# Fitting a nanobody to a DUF4440 domain-containing protein

This site on a DUF4440 domain-containing protein posed a problem of mixed chemistry. Tryptophan, tyrosine and isoleucine offered nonpolar surface, but they lay among threonines, a glutamate and an arginine. A binder had to cover the oily parts without stranding polar groups away from water. All structures and binding outcomes here were computed, and none was measured.

Target sequence: METDNDKLQVLEVTRQLTLLLMIYKNVVEMNKILDPSFTLTHITGYVQSKEEWFSDIESERMKYYSCTEIKASVKIDGDKAIFVGQNLLDAQIWGTRNNWRLQQTMHLEKRNGKWIILKSVATTF

Starting nanobody: DVQLQESGGGLVQAGGSLRLSCAASGSIDSFPEIGWWRQAPGKEREFVARIVGGDDTRLADSVKGRFTISIDSAENTLALQMNRLKPEDTAVYYCFALADDVYWGQGTQVTVSS

Predicted starting complex, target first:
């Protein structure tokens, strides 16, 4: 019961990030669901700070057009969670537009009844 | 498929300089991200420097002010100029490029002696 509700909440917040907020460049709302020290690890291994990522989004050095979810899974361990999503992401990344095949592994923590995303690690699938 | 080939590694005294080159099979100006990582024995790979979008450079704090990354479009090569080398810079240096996936070179050894 609580674990099933937690899985739905984790899916909701991760999908809000990838399927809505990133596409509409809504960094204000993104900041509300991301940890102050959030990092994004790109498939090259480069670790991007939240501030650098938001700057790239606002300048459109990273621009997201659509995201098609292929798979999603959630593992809950108390107030911690791991989300793994496989997506087809239509995005312009540092000058190149492609349909990127990305597996995003997100680590989350529940704080005051809300799930906050601590980091996202991208790999290819 | 992208092929990358590093050159320019070797043995150098502390305080010296080396210039690494990376030749690419495709047009080097076409990669959204290209750069250098390094790996010292027994350590994980460490970011060194990258160029994104052909003109935005970023260097790791540990090499800032000592290393310079550049593209030579005429020779179709990526370069890493390494100055004021320290023993801590000893590592295998890998060129990488982002295209449809991430591609890596074979690596070139840089050894900095005291």
């Amino acid at each position: 019961m609580e674990t099933d509700n937690d899985k739905l909440q984790v899916l909701e917040v991760t999908r809000q990030l990838t399927l809505l907020l990133m596409i509409y460049k809504n960094v204000v709302e993104m900041n509300k669901i991301l940890d102050p020290s959030f990092t994004l690890t790109h498939i090259t291994g480069y670790v991007q700070s939240k501030e650098e990522w938001f700057s790239d989004i606002e300048s459109e050095r990273m621009k997201y057009y659509s995201c098609t979810e292929i798979k999603a899974s959630v593992k809950i361990d108390g107030d911690k969670a791991i989300f793994v999503g496989q997506n087809l992401l239509d995005a312009q990344i540092w000058g190149t537009r492609n349909n990127w095949r990305l597996q995003q592994t997100m680590h989350l923590e529940k704080r005051n009844g809300k799930w906050i995303i601590l980091k996202s690690v991208a790999t290819t699938f | 498929d992208v092929q990358l080939q590093e050159s320019g590694g070797g043995l150098v005294q502390a305080g010296g300089s080396l210039r690494l080159s990376c030749a690419a099979s495709g047009s080097i100006d076409s990669f959204p991200e290209i750069g250098w990582w390094r790996q010292a024995p027994g350590k994980e790979r460490e970011f060194v420097a990258r160029i994104v979008g052909g003109d935005d450079t970023r260097l790791a704090d540990s090499v800032k002010g000592r290393f310079t990354i550049s593209i030579d479009s005429a020779e179709n090569t990526l370069a890493l100029q390494m100055n004021r080398l320290k023993p801590e810079d000893t590592a295998v240096y890998y060129c990488f490029a982002l295209a449809d996936d991430v591609y890596w070179g074979q690596g070139t050894q840089v050894t900095v002696s005291s």

Residues are numbered sequentially along each chain, not by an antibody scheme. Each mutant was made from the working design of the moment and compared with it.

## The surface around the target's Trp94

The first mutant changed the binder's Glu33 to Met in CDR1 and Val52 to Leu in CDR2, and predicted binding was stronger. Glu33 had hydrogen-bonded to the target's Thr44 and rested against Thr44 and Trp94. Methionine gave up the bond, kept the packing and also reached the target's Tyr46. Leu52, like valine, lay against Trp94 and made a backbone hydrogen bond to the target's Arg61, while the binder's Arg50 lost touch with Trp94. More nonpolar surface plausibly suited these aromatic rings, although neither change could be credited alone. Both were carried forward.

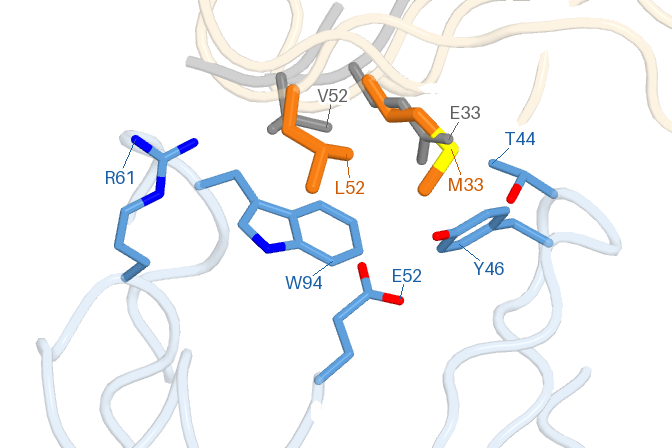
Glu33 to Met and Val52 to Leu near the target's Thr44, Tyr46, Arg61 and Trp94, with old side chains in gray, new ones in orange and target residues in blue. Dashes in these pictures mark polar contacts in a single prediction; the text follows the consensus of the predictions, so the two can differ.

Changing the binder's Leu52 to Glu together with Gly53 to Ser made predicted binding far weaker. Leucine had covered part of the target's Trp94, and glycine had only grazed Trp94 and Arg61. The mutant could not be placed reliably on the target. A carboxylate against the indole ring may have been costly, or serine may have disturbed the loop.

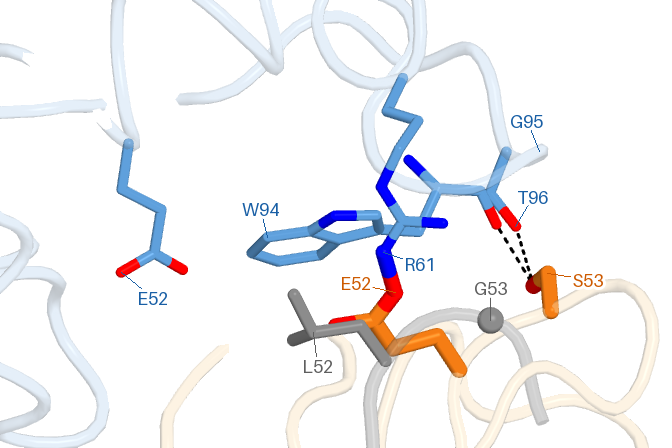
Leu52 to Glu and Gly53 to Ser, shown with the target's Glu52, Arg61 and Trp94.

## The CDR3 edge and the CDR1 loop

With Val102 to Ala in CDR3, the nanobody was predicted to bind better. Both side chains sat against the target's Ile43 and Thr44, so the contacts did not explain the gain. A methyl group may simply have fitted this loop more comfortably than branched valine. Ala102 joined the working design.

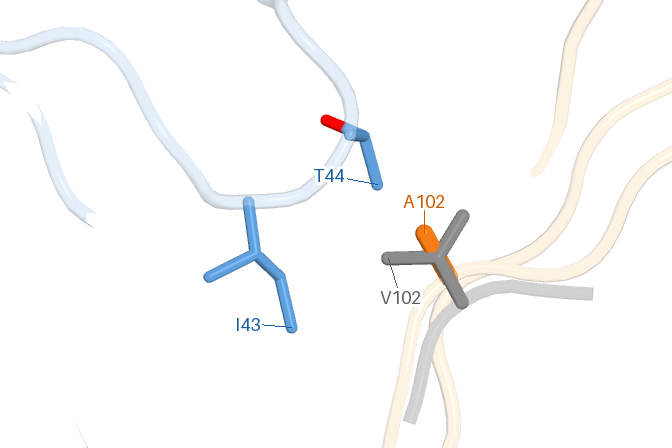
Val102 to Ala beside the target's Ile43 and Thr44.

The CDR1 pair Pro32 to Gln and Met33 to Val came out far behind in the prediction. Proline had leaned on the target's Trp94 and Thr96, and methionine had spanned Thr44, Tyr46 and Trp94. No dependable binding arrangement emerged. Glutamine is more polar and flexible than proline, and valine lacks methionine's reach, so either could have been responsible.

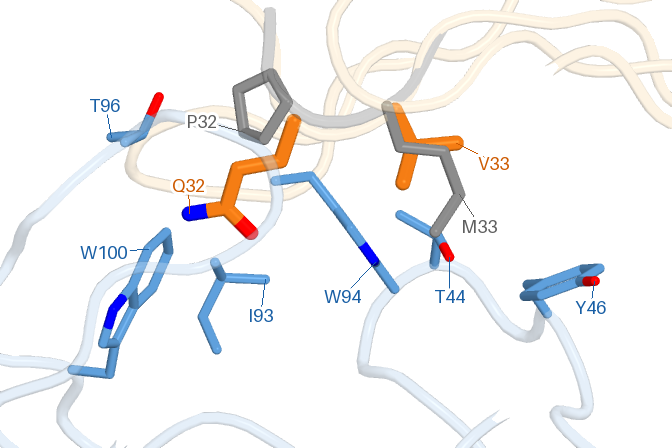
Pro32 to Gln and Met33 to Val, laid onto the earlier design's pose near the target's Thr44, Tyr46, Trp94 and Thr96.

Ile34 to Val, also in CDR1, left predicted binding essentially unchanged. Neither residue made lasting contact with the target. A backbone hydrogen bond appeared between the binder's Ser30 and the target's Thr96, but it brought no evident benefit, and Ile34 stayed.

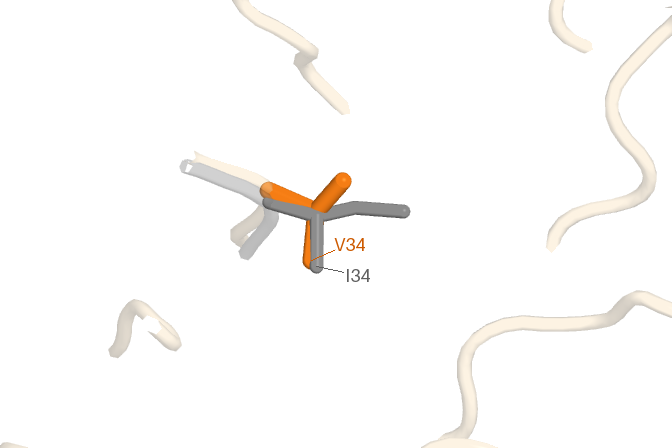
Ile34 to Val, with no target residue close enough to be drawn.

For Asp29 to Ser in the same loop, predicted binding was about the same. Neither side chain engaged the target consistently, which probably explained why removing a charge mattered so little. The working design kept Asp29.

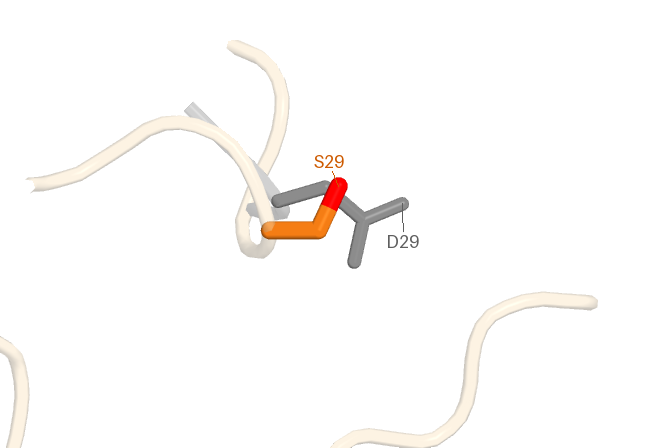
Asp29 to Ser, with no target residue near enough to appear.

## Binder side chains flanking the target's Trp94

When Leu52 was changed to Ile in CDR2, predicted binding was reduced. Both isomers touched the target's Trp94, and the mutant even gained packing and a salt bridge between the binder's Asp56 and the target's Arg61. The contacts therefore did not account for the loss. Isoleucine branches closer to the backbone than leucine and may have met the ring less snugly. Leucine was retained.

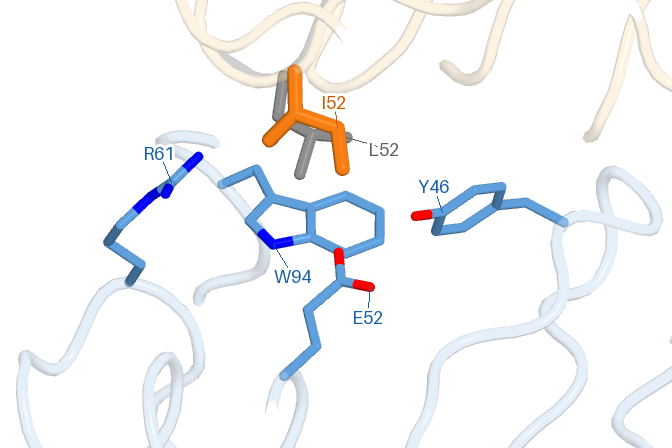
Leu52 to Ile, shown with the target's Tyr46, Glu52, Arg61 and Trp94.

A mutant combining Leu52 to Ile with Leu98 to Arg in CDR3 was predicted to bind far worse. Leu98 had nestled among the target's Ile43, Thr44 and Trp94, and the model now found no convincing placement. Since Ile52 alone had cost less, arginine probably added to the damage by bringing a long, charged side chain into a largely nonpolar spot.

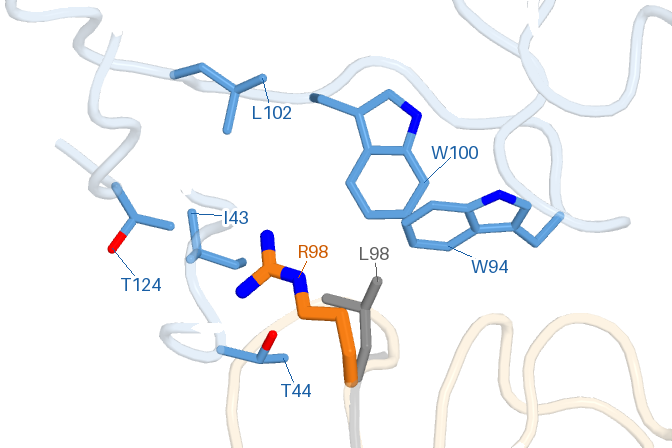
Leu98 to Arg, laid onto the earlier design's pose among the target's Ile43, Thr44, Trp94 and Trp100.

Leu98 to Thr, made alone, gave weaker predicted binding. Threonine still touched the target's Ile43 but no longer reached Thr44 or Trp94. A new contact between the binder's Trp104 and Thr44 evidently did not compensate. The position seemed to need leucine's length and nonpolar tip, and Leu98 remained.

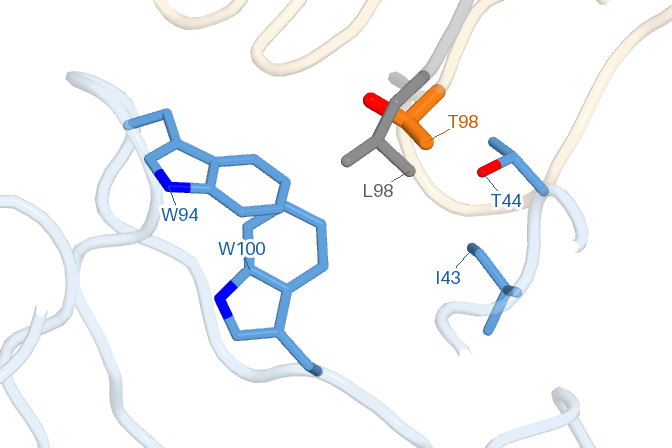
Leu98 to Thr near the target's Ile43, Thr44, Trp94 and Trp100.

Predicted binding fell sharply with Pro32 to Ala in CDR1 plus Asp101 to Gly in CDR3. Proline had lain against the target's Trp94 and Thr96, whereas aspartate had only brushed Ile43 and Thr124. The mutant's position on the target was uncertain. Both changes removed side-chain atoms and could have loosened their loops, so the cause remained unresolved.

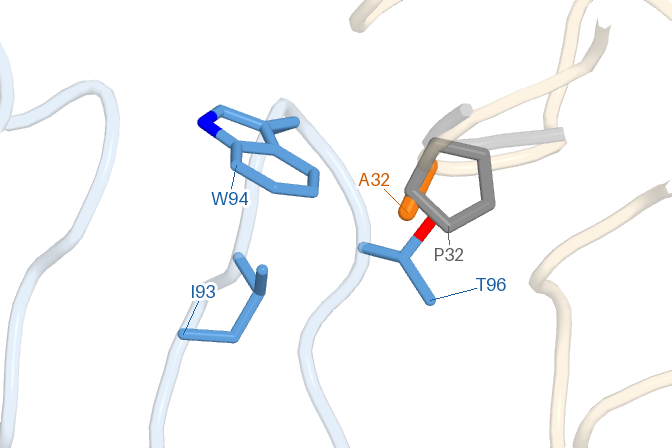
Pro32 to Ala beside the target's Ile93, Trp94 and Thr96.

On its own, Pro32 to Lys also came out far behind in the prediction. A compact ring against the target's Trp94 and Thr96 gave way to a flexible, charged chain, and no trustworthy complex was obtained. This isolated position 32 as sensitive. The glutamine, alanine and lysine mutants all fitted the inference that proline supplied useful packing, a restrained backbone, or both.

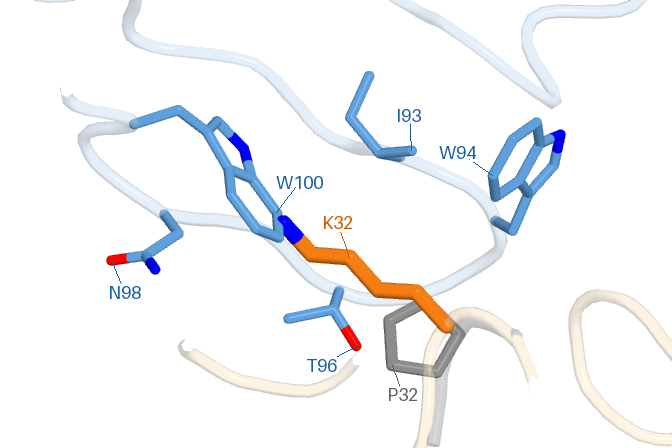
Pro32 to Lys, laid onto the earlier design's pose near the target's Trp94, Thr96 and Trp100.

## From the target's Glu52 to its Ile43–Thr44 loop

Arg58 to Pro in CDR2 greatly reduced predicted binding. Arginine had formed a hydrogen bond with the target's Tyr46 and a salt bridge with its helical Glu52. Proline could supply neither and may also have distorted the backbone. The mutant had no well-defined placement.

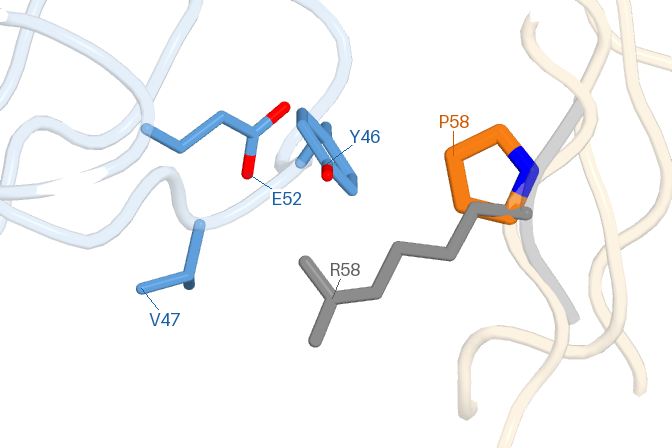
Arg58 to Pro, laid onto the earlier design's pose by the target's Tyr46, Val47 and Glu52.

After Ala102 to Tyr in CDR3, the nanobody was predicted to bind much worse. Alanine had fitted against the target's Ile43 and Thr44, but with tyrosine no reliable complex was modelled. Alanine ahead of valine, with tyrosine far behind, suggested that there was little room here.

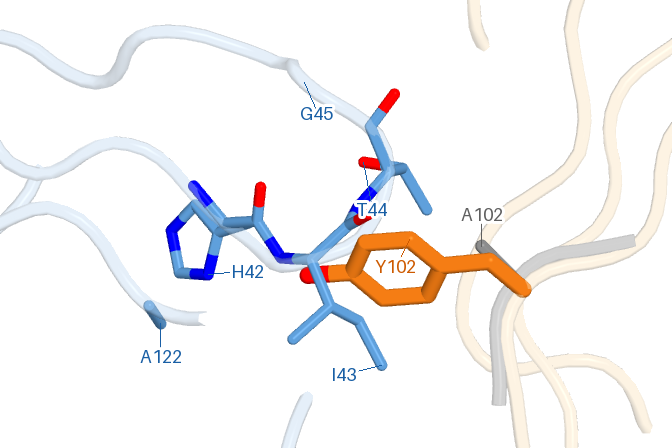
Ala102 to Tyr, laid onto the earlier design's pose against the target's His42, Ile43, Thr44 and Gly45.

Predicted binding was also far weaker for Gly53 to Phe in CDR2. Glycine had only skimmed the target's Trp94, and the mutant could not be positioned with confidence. The serine-containing mutant had fared badly too, so the loop may have needed glycine's small size or backbone freedom.

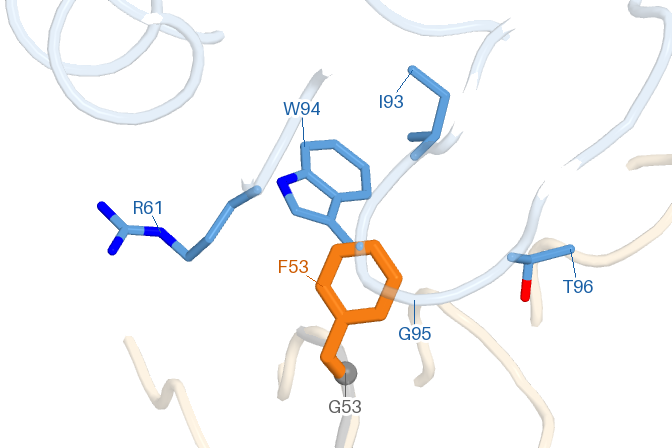
Gly53 to Phe, laid onto the earlier design's pose near the target's Arg61, Trp94 and Gly95.

Arg50 to Phe in CDR2 with Leu98 to Asp in CDR3 put the mutant far behind in the prediction. Arg50 had packed against and hydrogen-bonded to the target's Tyr46 and formed a salt bridge with its Glu52. Leu98 had covered Ile43, Thr44 and Trp94. No credible arrangement was found. One change removed a charge from beside its partner and the other put a charge on nonpolar surface, so both may have contributed.

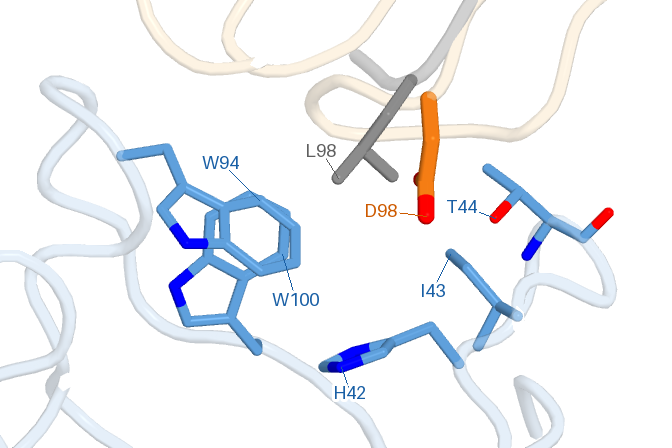
Leu98 to Asp, laid onto the earlier design's pose among the target's Ile43, Thr44, Trp94 and Trp100.

Changing Phe96 to Ile in CDR3 improved predicted binding. Both residues rested on the target's Thr44, and the binder's framework Trp37 gained contact with the target's Tyr46. The smaller side chain may have let the neighboring surfaces settle closer together. Ile96 was kept.

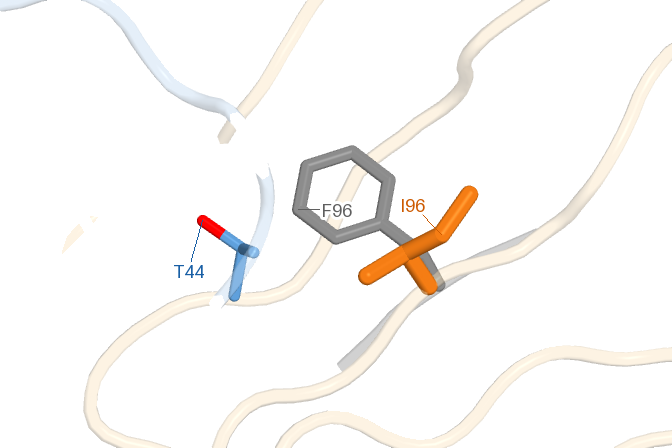
Phe96 to Ile next to the target's Thr44.

## The interface as a whole

The best design carried Glu33 to Met, Val52 to Leu, Phe96 to Ile and Val102 to Ala. It was predicted to bind far better than the starting nanobody, with a confidently modelled interface.

Final nanobody: DVQLQESGGGLVQAGGSLRLSCAASGSIDSFPMIGWWRQAPGKEREFVARILGGDDTRLADSVKGRFTISIDSAENTLALQMNRLKPEDTAVYYCIALADDAYWGQGTQVTVSS

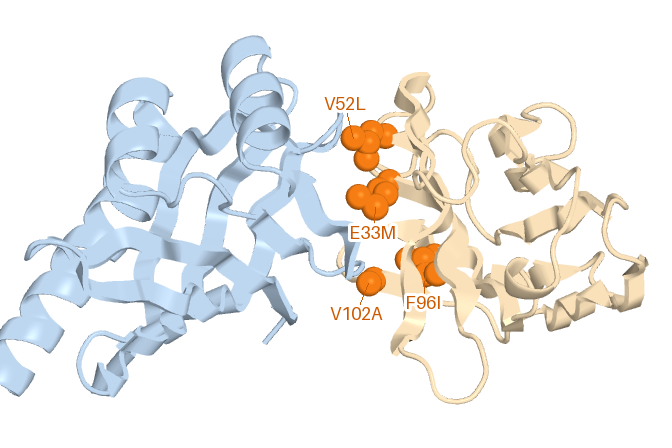
The whole final complex, with the target in pale blue, the binder in pale orange and side chains that differ from the start as orange spheres.

The predictions favored well-fitted nonpolar side chains around the target's Trp94: the binder's Pro32, Met33, Leu52 and Leu98, with Met33 and Leu52 adopted as a pair. Leu98 also reached the target's Ile43, Thr44 and Trp100. Against the Ile43–Thr44 loop, modest size was preferred, with Ile at binder position 96 and Ala at 102.

Framework Trp37 and Phe47 covered the target's Tyr46, and polar groups lay where they had partners. The binder's Arg50 and Arg58 paired with the target's Glu52, Arg50 also hydrogen-bonded to Tyr46, and the binder's Asp101 hydrogen-bonded to the target's Thr124.

Binder positions 29 and 34 tolerated the changes tried. The predictions argued against bulk at 53 or 102, charged or short polar side chains at 98, isoleucine or probably a charge at 52, and giving up Pro32 or the arginines facing the target's Glu52.